The target is the SMI1/KNR4 family protein SUKH-1.

Target sequence: MVGVSQTTDPEKNKVAAVLTTPEEWRVFLKRYGELYVKVRADGEELVDLLDDDQLEALDRGERVEPWLGEAPAREKALVASEERLGVRFPPSLRGFFLASDGWTRLDAWVDGVHPCGRVVWMRDSEAGRRVTEIYDSTPGNEDIVQLFRRSIEIARGEDFWLLDPTDVGPDGEWAAYEFAPKYGDTTEYPSFSALVHSGYESMSGNESTEEDEDEEDMD

Starting minibinder: MENLSPEEIRIANYEKFMAMLKKDGIITEDELEEFLDELDKAKTVEEKMKVVEKAHKKYRNRR

This is the structural model for those sequences.
């Protein structure tokens, strides 16, 4: 569990609607991109992320909604990915891929969401196998090692985003996990959509608590 | 199986993960040795957790 589970801030407890259509995802991801360039990107990164028109708009103080994602996955590529993995992706993930076939810069701790053609079982990725071996070698990690062995790795960086296709809710969504291997924390979400939204909420909170007027009480 | 506390499990995992980071070239031999020396000098689980927390802040977001 990430340490945020101890927070009682009502804003951290809000339940977001599950994003399932490409249109819903495109709207959300443009908003995510706007926030990302405002809160996280530095000057070098802005040049990498924005085209010249967007940089000029930003210099004029205009709001920009950059697309930091990819072209949509084609239906055939998505089906091929499902066949390769032996699964049917849940609605939120399917909608995401039809809006953006992967995504870089969604979160501070992962390098990006894999394009559908690169989604793998955690047990089949080199990074996943190494983390599993470390955890398997320490008594007391049996449950989390079982989670690793049954999970799809949807994103990786310093942390992992995992989806468990054996833990399916009534809406067809798979349990999703944010996992920090260095510290050993996991956070469970009811869907891929909820996981991504949590990252947005965390980034939004940092925007409002930067070093502003009420900083002392927020921690 | 016994019977490590959650904190003891976290300490053990972190130590092994630091060794992996050194093997991958993400941290230096000197950085690993400093962490292991601090961990060895810590006498209680609580003190060891402070060493882990300090290391986590220092090495978080190494890419």
């Amino acid at each position: 569990m990430v340490g945020v589970s101890q927070t009682t801030d009502p804003e951290k407890n809000k339940v977001a609607a599950v994003l399932t259509t490409p249109e819903e995802w495109r709207v959300f991801l443009k908003r995510y991109g706007e926030l990302y360039v405002k809160v996280r990107a530095d000057g070098e990164e802005l040049v990498d992320l924005l085209d010249d028109d967007q940089l000029e708009a930003l210099d004029r103080g205009e709001r920009v909604e950059p697309w930091l994602g990819e072209a949509p996955a084609r239906e055939k590529a998505l089906v091929a990915s499902e066949e390769r993995l032996g699964v049917r992706f849940p609605p939120s993930l399917r909608g995401f891929f039809l809006a953006s076939d992967g995504w870089t810069r969604l979160d501070a701790w992962v390098d990006g969401v894999h394009p559908c053609g690169r989604v793998v079982w955690m047990r089949d990725s080199e990074a996943g196998r190494r983390v599993t071996e470390i955890y398997d070698s320490t008594p007391g990690n049996e449950d989390i090692v079982q989670l690793f062995r049954r999970s799809i790795e949807i994103a990786r960086g310093e942390d992992f985003w995992l989806l468990d296709p054996t833990d399916v809710g009534p809406d067809g969504e798979w349990a999703a996990y944010e996992f920090a291997p260095k510290y050993g924390d996991t956070t469970e979400y009811p869907s891929f959509s909820a996981l991504v939204h949590s990252g947005y909420e965390s980034m939004s909170g940092n925007e409002s608590t930067e070093e502003d007027e009420d900083e002392e009480d927020m921690d | 199986m016994e019977n490590l506390s959650p904190e003891e499990i976290r300490i053990a995992n972190y130590e092994k993960f630091m060794a992996m980071l050194k093997k991958d070239g993400i941290i230096t031999e000197d950085e690993l040795e400093e962490f292991l020396d601090e961990l060895d000098k810590a006498k209680t689980v609580e003190e060891k957790m402070k060493v882990v927390e300090k290391a986590h802040k220092k090495y978080r977001n190494r890419r």

All structures and effects on binding described here are a prediction model's presumably reasonable guesses, not measurements.

The first trial is N13V, in the binder's first helix, where N13 rests against target Y135 and hydrogen bonds to T138 and N141. Predicted binding is much stronger, and the variant becomes the template, the design on which further substitutions are made. V13 gives up the hydrogen bonds and packs against Y135 and T138, which suggests that a small nonpolar side chain suits this spot better than an amide.

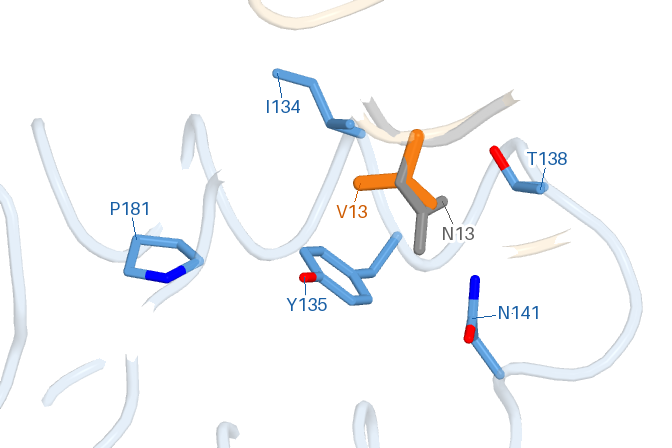
N13V near target Y135, T138 and N141, with the old side chain in gray, the new one in orange and target residues in blue. Only one of the repeated predictions is pictured each time, with dashes for its possible hydrogen bonds; the text follows the consensus of the predictions, so the two can differ.

H56N changes a histidine in the binder's third helix that lies against target Y183. Predicted binding weakens, so H56 stays. N56 still touches Y183 and even hydrogen bonds to it, but binder E53 loses both its hydrogen bond and its packing there. The histidine ring may support a better overall fit around the tyrosine.

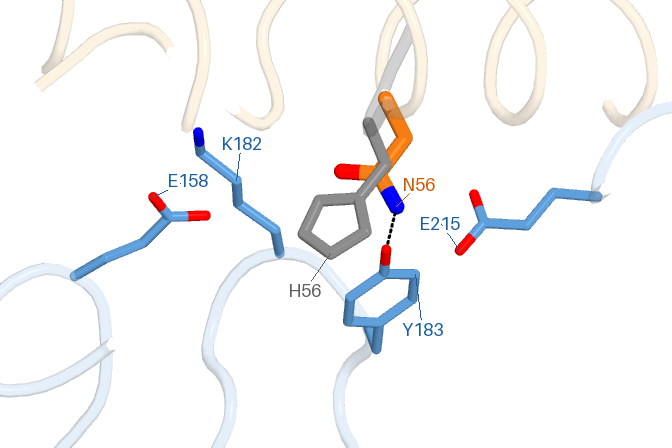
H56N beside target K182 and Y183.

I9R and A12E come together in the first helix, where I9 contacts target G140 and A12 only grazes T138. The pair strengthens predicted binding and joins the template. R9 lies along T138 and G140 and hydrogen bonds to the G140 backbone, while E12 packs against T138. Binder R62 also gains a backbone hydrogen bond to target E158. Fuller coverage of the T138 loop may explain the gain, but neither substitution can be credited alone.

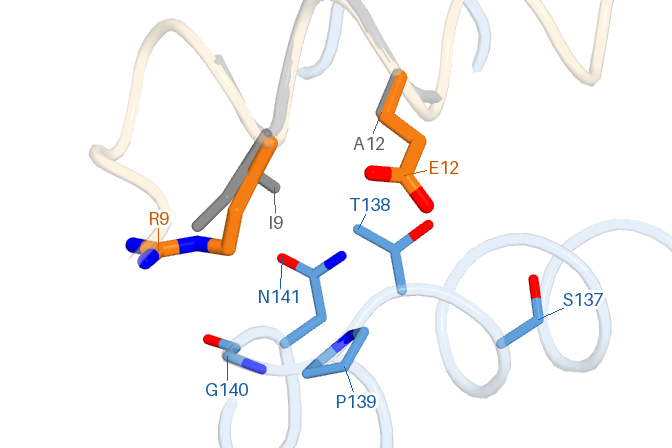
I9R and A12E along target residues S137 to N141.

Next, R9Y replaces the arginine on target T138 and G140, and R62Y changes a residue in the binder's C-terminal tail whose backbone hydrogen bonds to target E158 and K182. Predicted binding is much weaker, and both arginines stay. The variant cannot be placed reliably on the target, so there are no contacts to show which tyrosine is responsible, or whether both are.

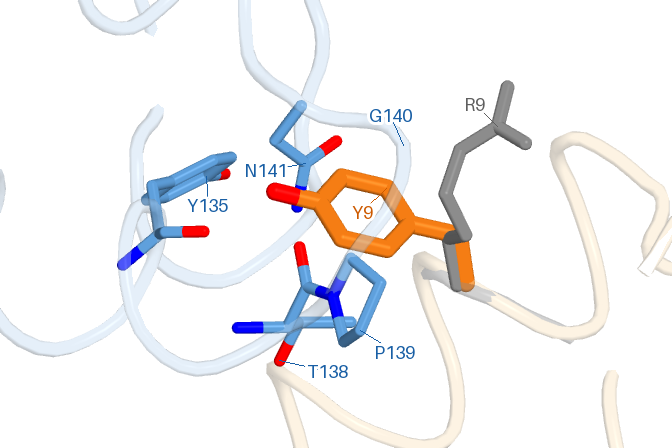
R9Y near target T138 and G140, with the variant laid onto the earlier design's pose.

M1L alters the binder's N-terminal residue, which has no lasting contact with the target. Predicted binding is essentially unchanged, and the template keeps M1. Leucine finds no steady partner either, as expected for a position outside the interface.

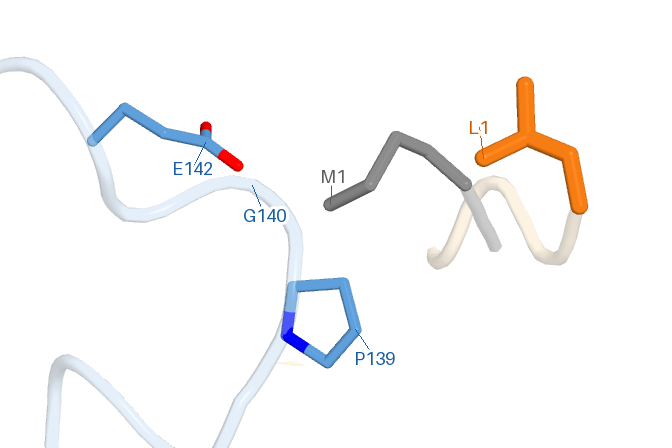
M1L shown with target P139, G140 and E142.

R9T shortens the binder side chain that reaches target T138 and the G140 backbone. This makes little difference to predicted binding, and R9 remains. T9 only brushes T138, P139 and N141, so the arginine's packing and hydrogen bond appear dispensable.

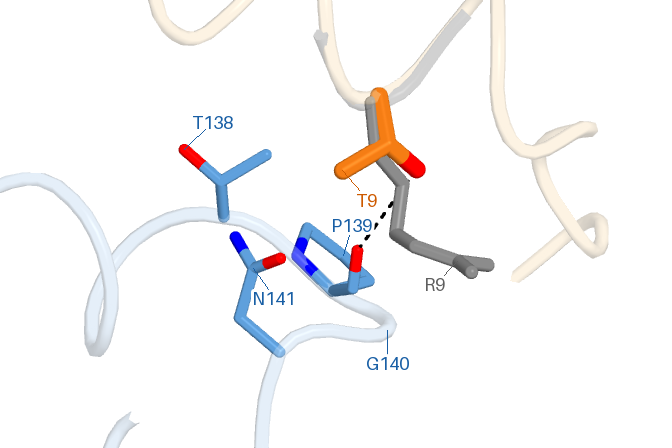
R9T beside the target loop from T138 to N141.

In D24R, the binder residue replaced is a first-helix aspartate that forms a salt bridge with target R130. The result is much weaker predicted binding, and the substitution is dropped. R24 still touches R130, but brings like charges together, probably turning attraction into repulsion. Elsewhere, binder L21 loses contact with target K182, while the backbone of binder Y59 gains a hydrogen bond to that lysine.

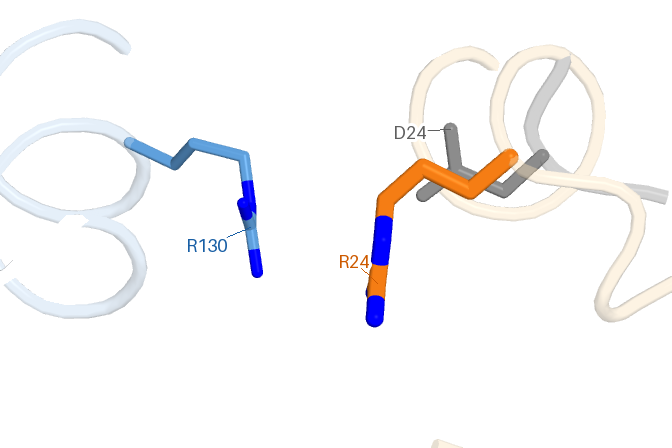
D24R opposite target R130.

R63M changes the binder's C-terminal residue, the salt-bridge partner of target D111. Predicted binding weakens sharply, leaving the template as it is. No dependable bound arrangement emerges. Methionine is long but uncharged, so the loss of the charge pair is a plausible cause.

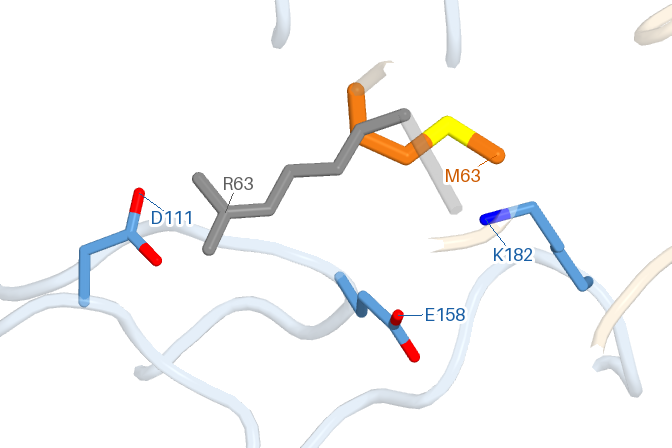
R63M with target D111, E158 and K182.

Also in the tail, N61G replaces an asparagine that leans on target W109 and hydrogen bonds through its backbone to E158. Predicted binding is stronger, and G61 enters the template. Glycine keeps the backbone bond but loses the W109 contact, and binder R62 loses its backbone bonds to target E158 and K182. These contacts do not explain the gain; glycine's wider range of backbone angles may let the tail settle with less strain.

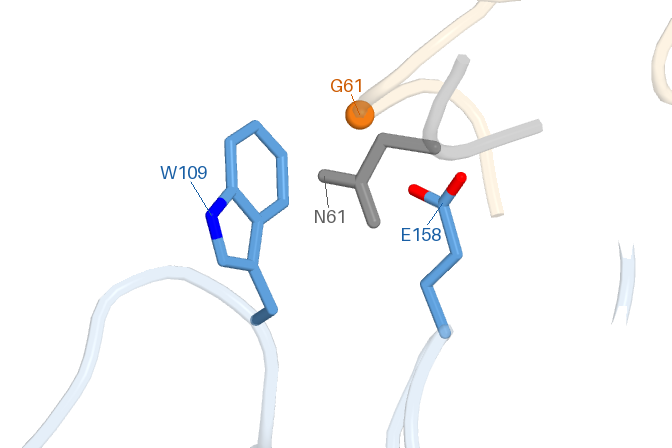
N61G next to target W109 and E158.

R10H falls in the first helix, where R10 packs against target Y183, hydrogen bonds to its backbone and forms a salt bridge with D185. The variant is predicted to bind much more weakly and is set aside. H10 touches K182 and Y183 and bonds to both backbones, but the D185 salt bridge is gone. Target K182 also gains a contact with binder H56 and loses one with L21. The new contacts apparently cannot replace arginine's reach and charge.

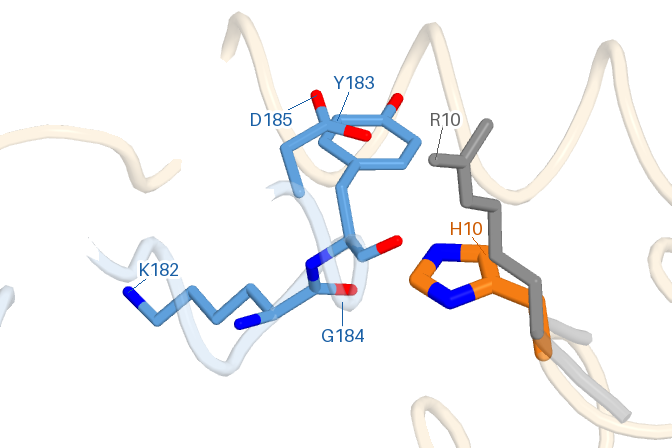
R10H alongside target K182, Y183 and D185.

D24L and R63Q are tried together. Binder D24 pairs with target R130, while binder R63 pairs with D111, touches G157 and makes a backbone hydrogen bond to K182. Predicted binding is far weaker, and neither substitution is kept. The variant's position on the target is uncertain. Removing the charges needed for the salt bridges is a likely cause, though the trial does not separate the two effects.

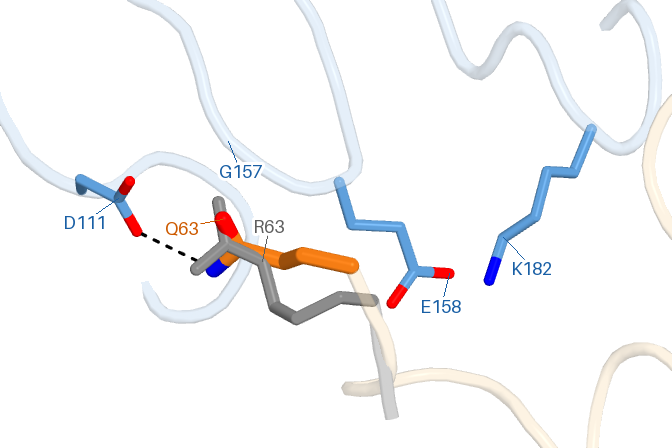
R63Q with target D111, G157, E158 and K182.

E12Q swaps an acid for an amide at a first-helix position that rests on target T138. Predicted binding holds about level, and the template retains E12. Q12 also packs against T138, suggesting that the negative charge matters little here.

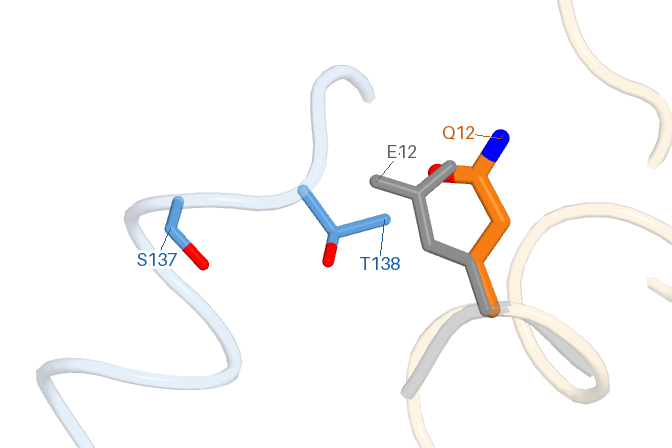
E12Q near target S137 and T138.

D24Y puts an aromatic ring in place of the binder aspartate paired with target R130. Much weaker predicted binding follows, so D24 stays. Y24 lies against R130 without a salt bridge, and binder R62 regains a backbone hydrogen bond to target K182. Together with D24R and the double substitution containing D24L, this suggests that R130 needs an opposite charge and that packing alone is insufficient.

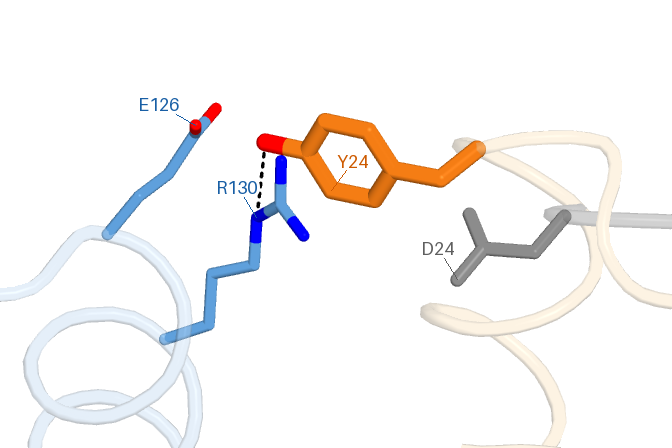
D24Y with target E126 and R130.

E53R reverses a charge in the binder's third helix, where E53 both touches and hydrogen bonds to target Y183. There is no appreciable change in predicted binding, and E53 is retained. R53 keeps the packing without the hydrogen bond, so a long side chain against the ring may be enough, whatever its charge.

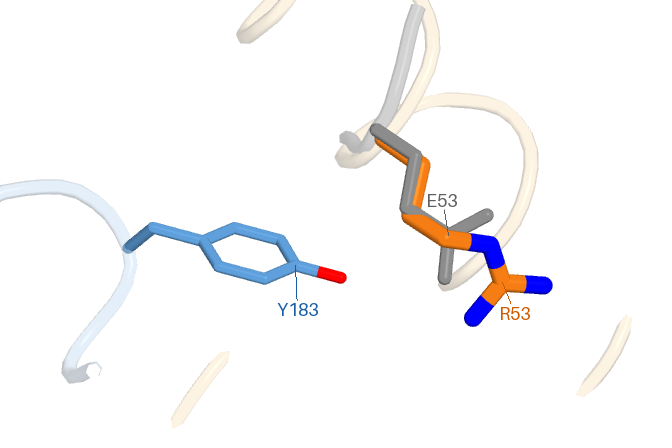
E53R beside target Y183.

Y14D and F17D replace two aromatic residues of the first helix. Y14 contacts target K182, and F17 sits among target V131, I134, Y135, P181 and K182. Predicted binding becomes much weaker, and the template keeps both rings. No reliable complex is obtained. Short, charged aspartates probably suit this largely nonpolar surface poorly, although the share of each substitution is unknown.

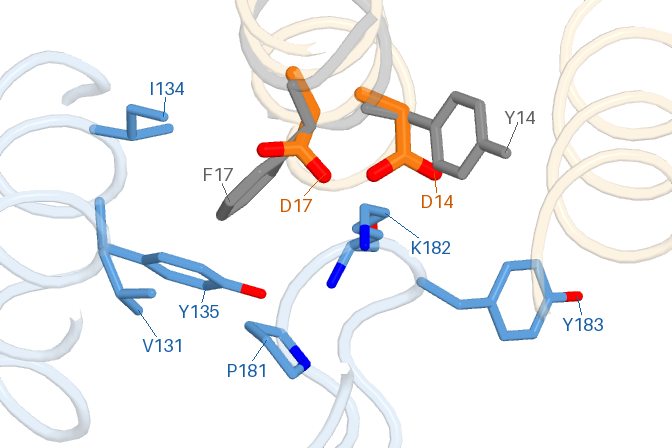
Y14D and F17D near target V131, I134, Y135, P181 and K182, with the variant laid onto the earlier design's pose.

The best design overall carries N13V, I9R, A12E and N61G. Its predicted binding is much stronger than that of the starting design, and its interface is modelled with confidence.

Final sequence: MENLSPEERRIEVYEKFMAMLKKDGIITEDELEEFLDELDKAKTVEEKMKVVEKAHKKYRGRR

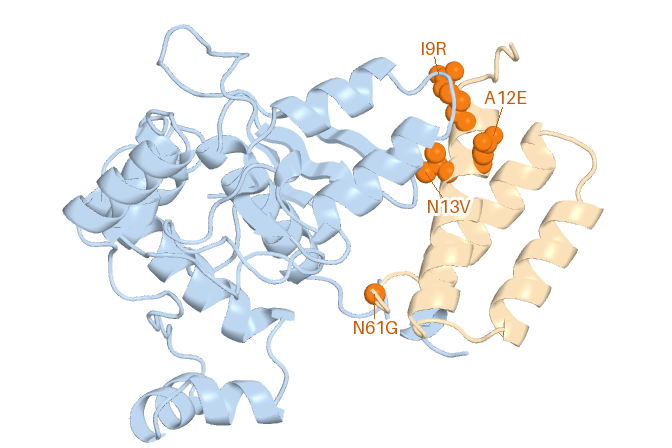
The whole final complex, with the target in pale blue, the binder in pale orange and the side chains that differ from the start as orange spheres.

Against this target, the predictions favor a nonpolar center flanked by complementary charges. In the center, they favor a small hydrophobic residue at binder position 13, against target Y135 and T138, and keeping the aromatic pair Y14 and F17, tested only together. Around it, they favor an acid at 24 for target R130 and arginines at 10 and 63 for target D185 and D111. Binder R60 also pairs with target E158 and D159, but is untested.

Histidine is preferred to asparagine at binder position 56, beside target Y183, and glycine to asparagine at 61. Positions 1, 9, 12 and 53 tolerate the single substitutions tried. The changes to avoid, by these predictions, are removing or reversing the charges at 10, 24 and 63, replacing the aromatic pair with acids, and placing tyrosines at 9 and 62 together.